The target is N-acetylglucosaminyldiphosphoundecaprenol N-acetyl-beta-D-mannosaminyltransferase, a bacterial enzyme of the family that helps build wall teichoic acids. The sequence used may be a single domain of it.

Target sequence: MNNQSPTQPVDILGIPFENTTEKDFQAILHNVINQHQNTFVVTANPEIVMYAKANPDYEKLITTADYIVPDGIGIIMGAKMLKTPLKERVTGYDLFVHLLEWGNANQKSAYFVGAQPAVIRKLKKVVQENYPFLTIAGTHDGYFGDDRNIVHDIKRTQPDMVFVATGYPKQEAFINKNRRAADALWIGIGGSFDVLAGTVKRAPKAWQKMHLEWLYRVVKEPSRFGRLMVLPKYLWQIVKQKYSRKSRRAQ

The binder is a 64-residue helical minibinder.

Starting binder: SEEEEKKMKKFMDDTIDALPDDASFEEFKRITIEEYKKIFGEGKKLTPEQIAELMTLVLIYMAQ

Co-folded model of the target and the binder:
């Protein structure tokens, strides 16, 4: 059953992170998809961890996932600071692009839920043009109250993969509620539809090299927020966790 | 430079030493700003980005 889990998950602020390379995790996903194994994947960054810490119902929800992967350099940094390092980042966007490429090459099917109506329409065209052998089982924008039509479509089409890009907590809540509709890979990927559709630019290479891509996004979105402080708030919690277990002031 | 590295190390040591055991995140932020100013002066105001970077550096240093 689970033959590809030789290492234990790494606990970061109560969240069990998969300790894997992106390549090894891709292989795990190929296998579960090919075997029609119902699989729930959370791609978690410091924002999601801090939200879970402040919201116990959400924390319970995401810890029911089959895999939680380190989607951000802050997760890697926190693991290193706790002396339980993770092998590498596994970003939701990179998984998304890989799964589209792999799904195209292996004639898989995918259902897409999320984003603004204009964005999901543009995404569909991009997928059709670049991945012609991937079956698009359906698409739906992320601005729904009633999900019955979406669930009905997923039950009818039985996709191999369901990509949910409505952002936390809505995307994980949607998956937890509805994953029984198909024995598929169910994965939450936040803003990845916007990036692939070309409506949101990724951070310049210099910022990505400094592992501050999320900070770049906060700076470029002029609405309020303490988003600039998410990384230090997250690391503050890491230090408090480490410090309370060990007296750093003791000789 | 070596002089700047020494100032930076002193800043981080002083900030850690000034932190109460039960400090809030806002107290940590305030102390970080205060200790930085003691060593590097008050000439230029720190941007929000610089404050976040300094706090991050102190936390990484503290965890070593």

The site is a mostly greasy patch on the target's helices. Its centre is M229, P232 and W236, with L228, L235 and V239 around them and M77 and M81 alongside. K233 and K242 add positive charge. The starting binder covered this patch with helices 2 and 3 and the loop before helix 2. Its F25 packed against M229, P232, K233 and W236, and its L59 against P232, L235, W236 and V239. Both the structures and the outcomes below were computed, not measured, so treat them as plausible predictions that no experiment has confirmed.

Each round tried one or more swaps on the parent, meaning the best design so far.

## Round 1: position 29

The swap was K to F at position 29, in the binder's helix 2. Predicted binding was greatly reduced, and the parent stayed as it was. K29 had rested against the target's M229. With F29 the model no longer settled on a reliable placement, so no new contacts can be read. One possible reason is bulk: the surroundings in this parent may not have had room for a rigid ring.

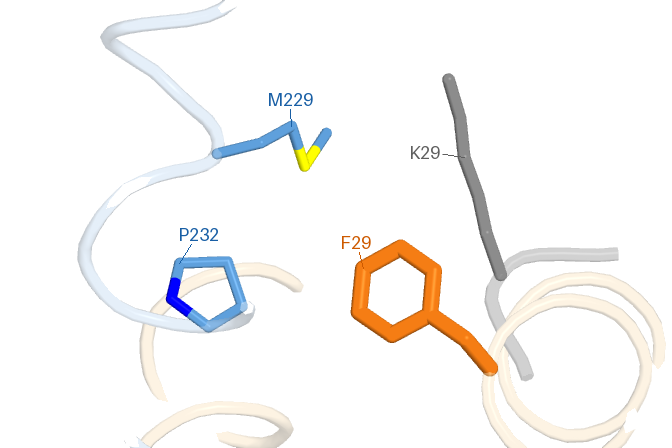
Close-up of K to F at position 29, laid onto the parent's pose, with the old side chain in gray, the new one in orange and the target's M229 and P232 in blue. Throughout, dashed lines are the polar contacts of just the one model drawn; the description keeps to bonds found in a majority of the models.

## Round 2: position 30

Next came R to Q at position 30, one residue along helix 2. Predicted affinity was essentially unchanged, and the parent was kept. Neither R30 nor Q30 held a steady contact with the target. Losing a positive charge here probably mattered little because the side chain was not part of the interface.

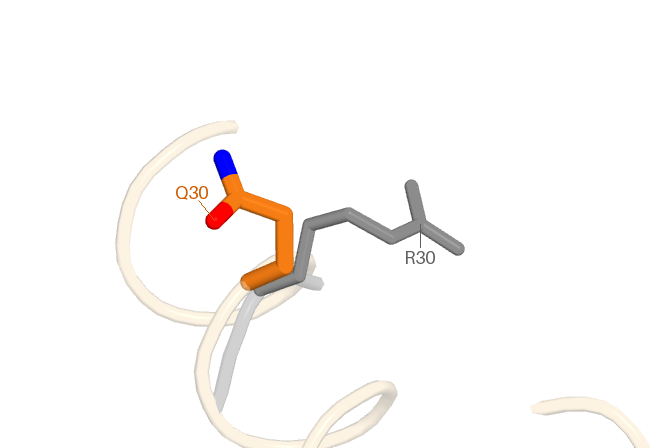
Close-up of R to Q at position 30, where no target residue is near enough to be drawn.

## Round 3: position 25

This round put T in place of F at position 25, in helix 2. The swap was predicted to be severely damaging, so the parent stood. F25 had packed on the target's M229, P232, K233 and W236, and T25 had no dependable modelled position. Threonine is smaller, more polar and has no ring, so it likely could not fill the same space.

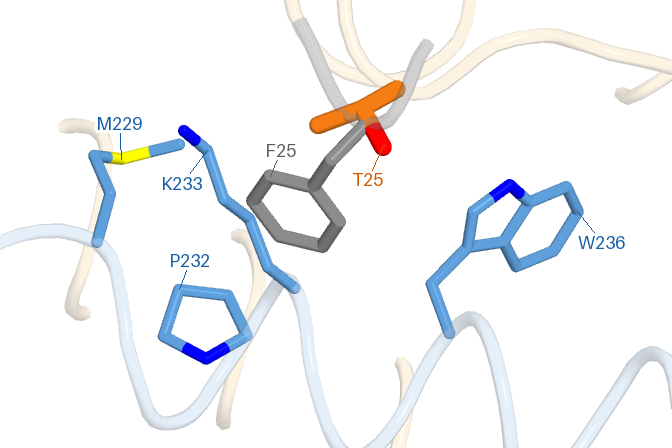
Close-up of F to T at position 25, with the target's M229, P232, K233 and W236.

## Round 4: positions 25, 29 and 49

Three swaps went in together: F to Q at position 25, K to M at position 29, and E to W at position 49 in helix 3. The modelled interaction became far weaker, and the parent was retained. Before the change, F25 covered M229, P232, K233 and W236, K29 met M229, and E49 lay against L228. None of the replacements could be placed with confidence. Trading the F25 ring for a polar chain may have contributed, but the round cannot separate the three effects.

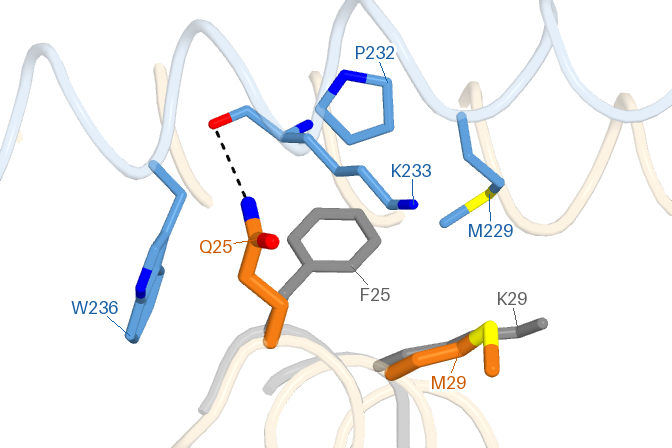
Close-up of F to Q at position 25 and K to M at position 29, with the target's M229, P232, K233 and W236.

## Round 5: position 55

Here M became R at position 55, in helix 3. The variant scored far below the parent in the predictions and was not carried forward. M55 had packed against the target's M229, and the model lost a trustworthy arrangement once R55 was in place. A likely reason is that arginine brings a positive charge to a spot where two flexible, greasy side chains had met.

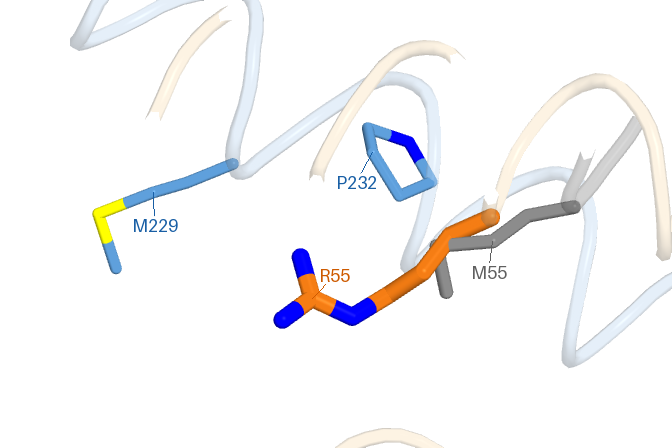
Close-up of M to R at position 55, with the target's M229 and P232.

## Round 6: position 63

The swap was A to M at position 63, near the end of helix 3. Predicted affinity decreased, though not as drastically as in the round before, and the parent remained. A63 had packed on the target's M81, while its backbone hydrogen-bonded to K242. M63 touched more of the target, reaching M81, V239 and K242, but the backbone hydrogen bond was gone. The larger side chain may have displaced the backbone, so that extra contact did not make up for the loss.

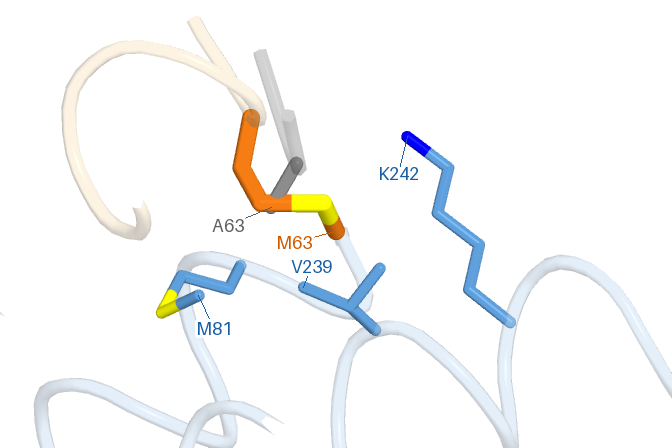
Close-up of A to M at position 63, with the target's M81, V239 and K242.

## Round 7: positions 23, 49 and 63

This round combined A to F at position 23, in the loop before helix 2, with E to L at position 49 and A to K at position 63. Predicted binding fell sharply, leaving the parent in place. A23 had sat against W236, E49 against L228, and A63 against M81 with its backbone bonded to K242. No firm placement emerged for any of the new residues. K63 would bring a positive charge close to the target's own K242, which may have hurt, but the blame cannot be assigned to one swap.

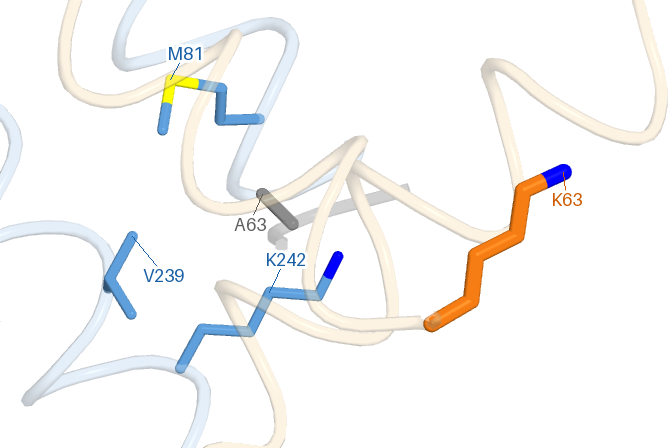
Close-up of A to K at position 63, laid onto the parent's pose, with the target's M81, V239 and K242.

## Round 8: position 49

E to L at position 49 was now tried alone. Predicted binding improved, and L49 was carried into the new parent. E49 had packed on the target's L228, whereas L49 packed on L215. The gain probably reflects a nonpolar side chain suiting this leucine-lined area better than a charged one.

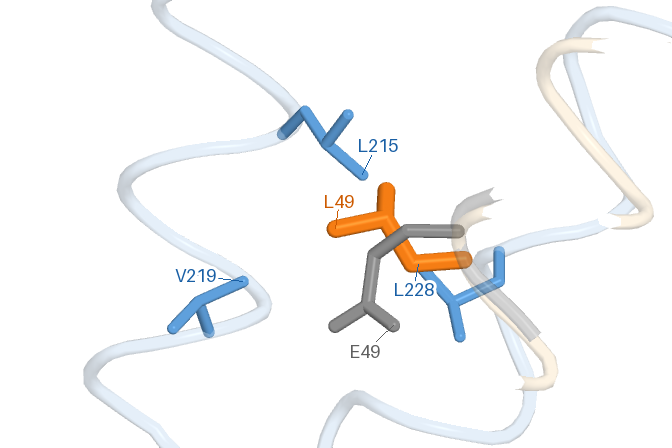
Close-up of E to L at position 49, with the target's L215, V219 and L228.

## Round 9: positions 29, 56 and 60

Three swaps were made at once: K to F at position 29, T to V at position 56 and I to V at position 60, the last two in helix 3. The set was predicted to be advantageous, and all three joined the parent. K29 had only grazed M229, while F29 packed on F225 and M229. T56 had touched the target lightly, and V56 packed firmly on L231, P232 and L235. V60 kept only slight contact with M77 and M81, where I60 had packed on M77. The binder's P48 gained F225, while A52 and M55 let go of M229. More nonpolar surface at 29 and 56 is a reasonable explanation, but no single swap can claim the gain.

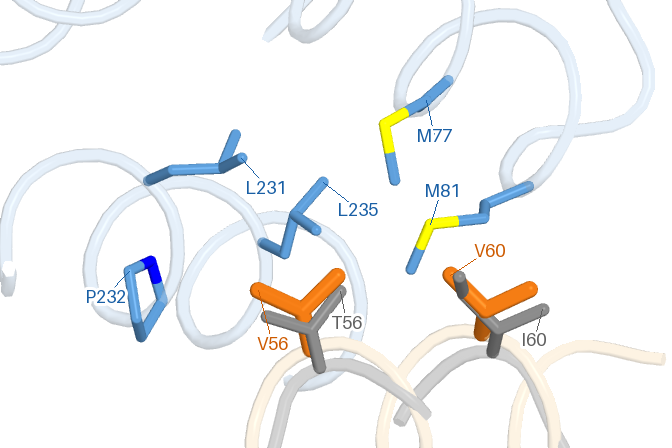
Close-up of T to V at position 56 and I to V at position 60, with the target's M77, M81, L231, P232 and L235.

## Round 10: positions 25, 49 and 63

The swaps were F to Y at position 25, L to I at position 49 and A to S at position 63. Together they scored far below the parent in the predictions, and none was kept. Y25 still packed on P232, K233 and W236 but lost M229. I49 moved from L215 to L228, and S63 kept both the M81 contact and the backbone hydrogen bond to K242. A52 gained L228, F29 lost F225 and M62 lost V239. These modest shifts do not fully explain so large a drop.

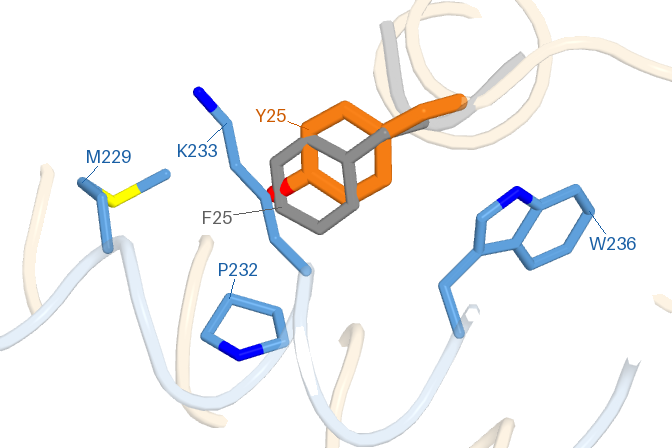
Close-up of F to Y at position 25, with the target's M229, P232, K233 and W236.

## Round 11: position 23

A became L at position 23, in the loop. The modelled interaction got much weaker, and the parent was unchanged. A23 had packed on the target's W236, and L23 could not be positioned reliably. The likely problem is size, with the added bulk crowding a close approach to the tryptophan.

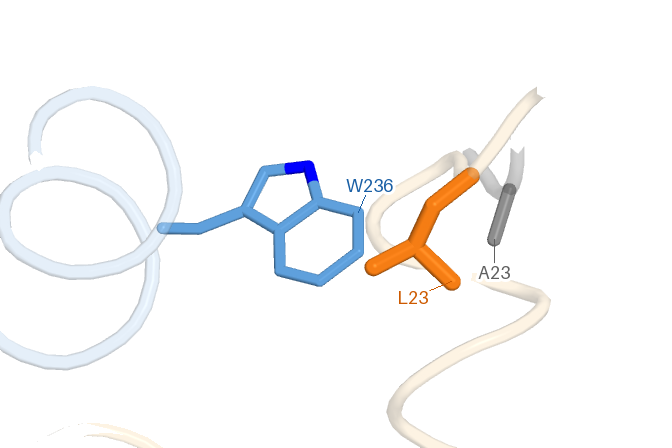
Close-up of A to L at position 23, laid onto the parent's pose, with the target's W236.

## Round 12: position 39

The swap was I to V at position 39, in helix 2. It was predicted to be tolerated, with no real change, so the parent stayed. Neither side chain steadily touched the target. The two are also close in size and equally nonpolar, which probably explains the flat result.

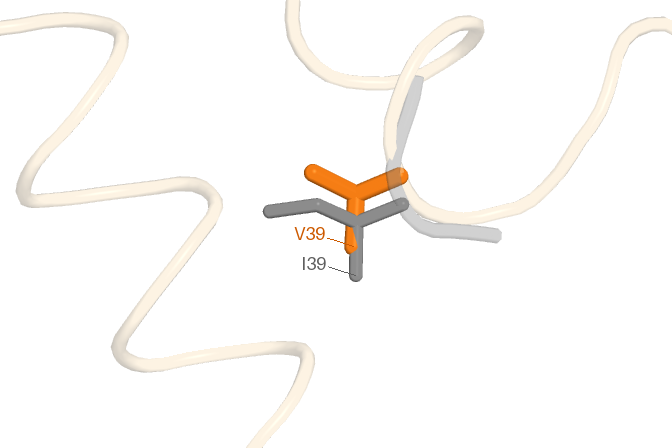
Close-up of I to V at position 39, where no target residue is near enough to be drawn.

## Round 13: positions 19, 49 and 56

This round joined L to F at position 19, in the loop, with L to Y at position 49 and V to I at position 56. Predicted affinity held level, and the parent was kept. F19 stayed on W236, as L19 had. Y49 kept L215 and added V219, while I56 kept L231, P232 and L235 and added W214. A52 also picked up L228. The new side chains were all large and able to pack, which may be why the set was tolerated, yet the extra contacts brought no predicted benefit.

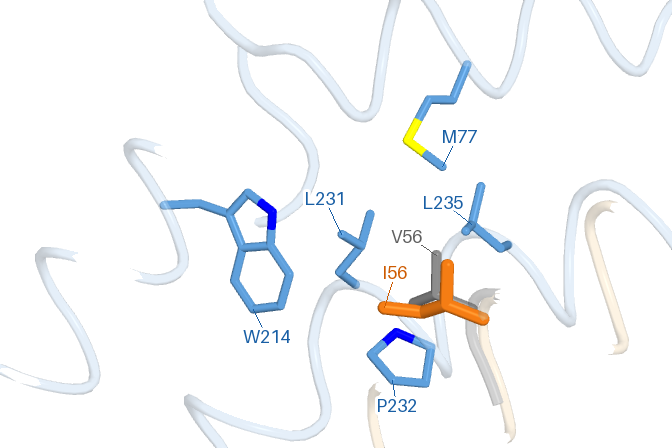
Close-up of V to I at position 56, with the target's M77, W214, L231, P232 and L235.

## Round 14: position 49

L to A at position 49 was the only swap. It was predicted to be severely damaging, and L49 remained in the parent. L49 had packed on the target's L215, but with A49 the model offered no convincing placement. Alanine is nonpolar too, so the missing bulk is the probable cause.

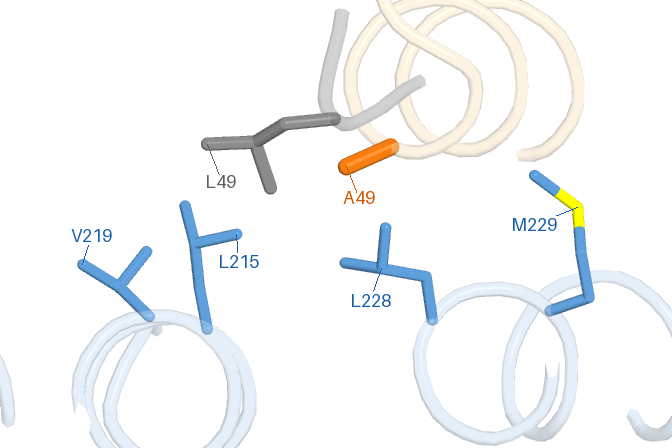
Close-up of L to A at position 49, laid onto the parent's pose, with the target's L215, V219, L228 and M229.

## Round 15: positions 23, 52 and 63

The swaps were A to I at position 23, A to L at position 52 in helix 3, and A to D at position 63. Predicted binding dropped steeply, and the parent stood. A23 had packed on W236, A52 had lightly touched L228, M229 and P232, and A63 had met M81 and K242. The model was unsure of all three replacements. Each was larger than alanine, so crowding is plausible, though the swaps were not tested separately.

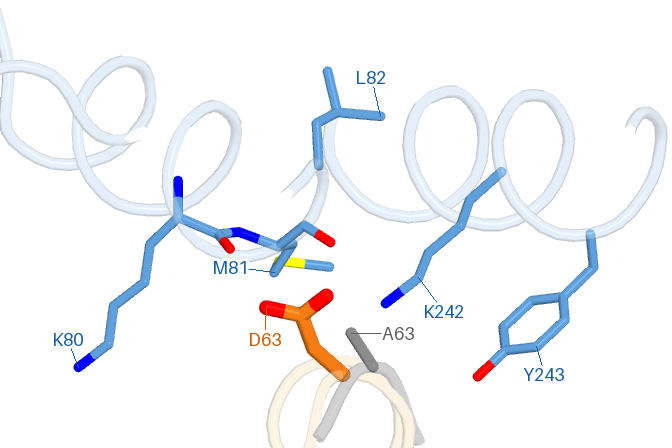
Close-up of A to D at position 63, laid onto the parent's pose, with the target's K80, M81, L82, K242 and Y243.

## Round 16: positions 52, 59 and 63

Here A to Q at position 52, L to H at position 59 and A to I at position 63 were combined, all in helix 3. The variant was predicted to bind far more weakly, so the parent was retained. L59 had packed on P232, L235, W236 and V239, one of the broadest contacts in the design. A52 had brushed L228, M229 and P232, and A63 had held M81 and K242. No new contact could be trusted. Putting a more polar side chain at 59 may have cost the most, but that remains a guess.

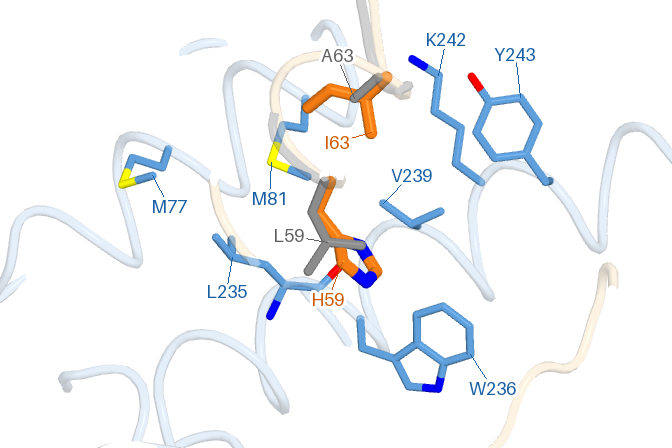
Close-up of L to H at position 59 and A to I at position 63, laid onto the parent's pose, with the target's M77, M81, L235, W236, V239, K242 and Y243.

## Round 17: positions 4, 32 and 53

The swaps were E to Y at position 4 in helix 1, T to V at position 32 in helix 2, and E to L at position 53 in helix 3. Predicted affinity increased, and all three entered the parent. None of these positions steadily touched the target before or after, and M62 even lost its packing on V239 and Y243. The contacts therefore do not explain the gain. An effect on the binder's own folding is possible, but nothing here shows it.

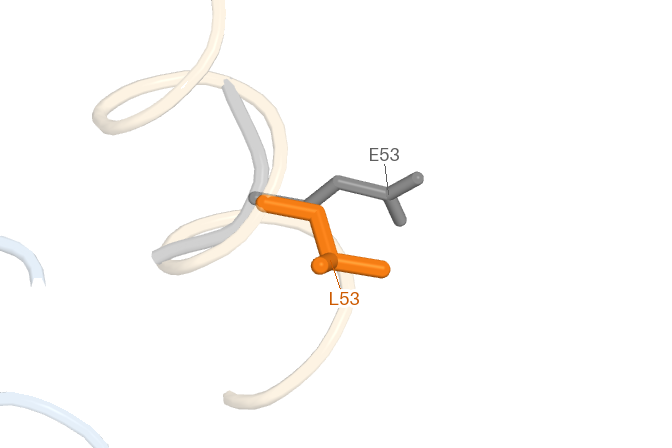
Close-up of E to L at position 53, where no target residue is near enough to be drawn.

## Round 18: position 23

Finally, A was changed to G at position 23. Predicted binding was about the same, and the parent kept A23. A23 had packed on the target's W236, while G23 scarcely reached it. The methyl group lost here probably contributed little.

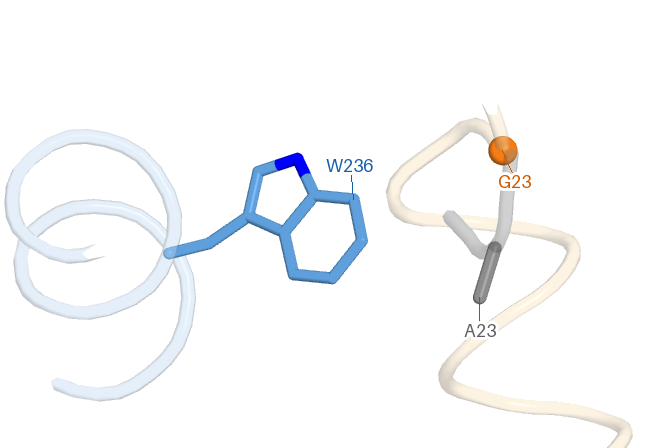
Close-up of A to G at position 23, with the target's W236.

## The final design

The overall best was the parent set in round 17. It carried E4Y, K29F, T32V, E49L, E53L, T56V and I60V, and its predicted binding was far better than that of the starting binder.

Final binder: SEEYEKKMKKFMDDTIDALPDDASFEEFFRIVIEEYKKIFGEGKKLTPLQIALLMVLVLVYMAQ

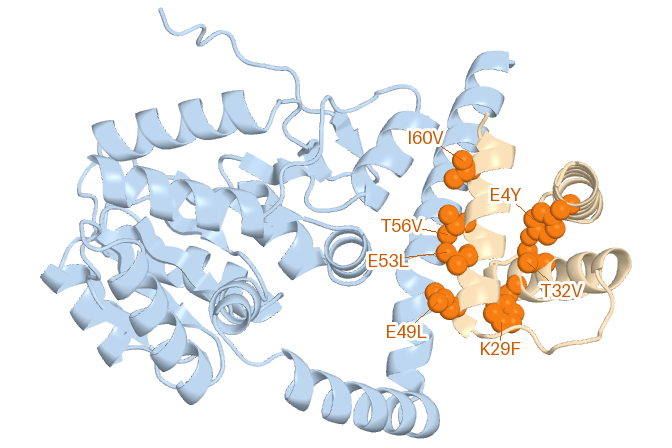
The whole final complex, with the target in pale blue, the binder in pale orange and the side chains that differ from the start as orange spheres.

## What this target wants from a binder

The predictions favor a greasy, well-fitted surface over the target's M229, P232 and W236. Position 25 should stay F: T failed alone, and Q and Y failed in company. Position 59 carries a broad contact and seems best left as L, although H was tested only alongside other swaps. Position 55 favors M over a charged R.

Position 49 wants a sizeable nonpolar side chain. L beat E, and A was far worse than L. Y was tolerated within a group, while I and W appeared only in groups that failed. At position 56, V arrived with a successful group and I was tolerated in another. Position 29 depends on context: F failed alone in the starting binder but belonged to a later set that improved the prediction.

Keep position 23 small, since A and G scored alike and L was badly damaging. Position 63 also favors A, whose backbone bonds to the target's K242. M was worse there, and every other replacement came in a failing group.

Above all, avoid bulk where the binder sits close, and avoid charged or polar side chains in the greasy centre. Positions that do not touch the target still deserve attention: single swaps at 30 and 39 changed nothing, yet the group at 4, 32 and 53 was predicted to help.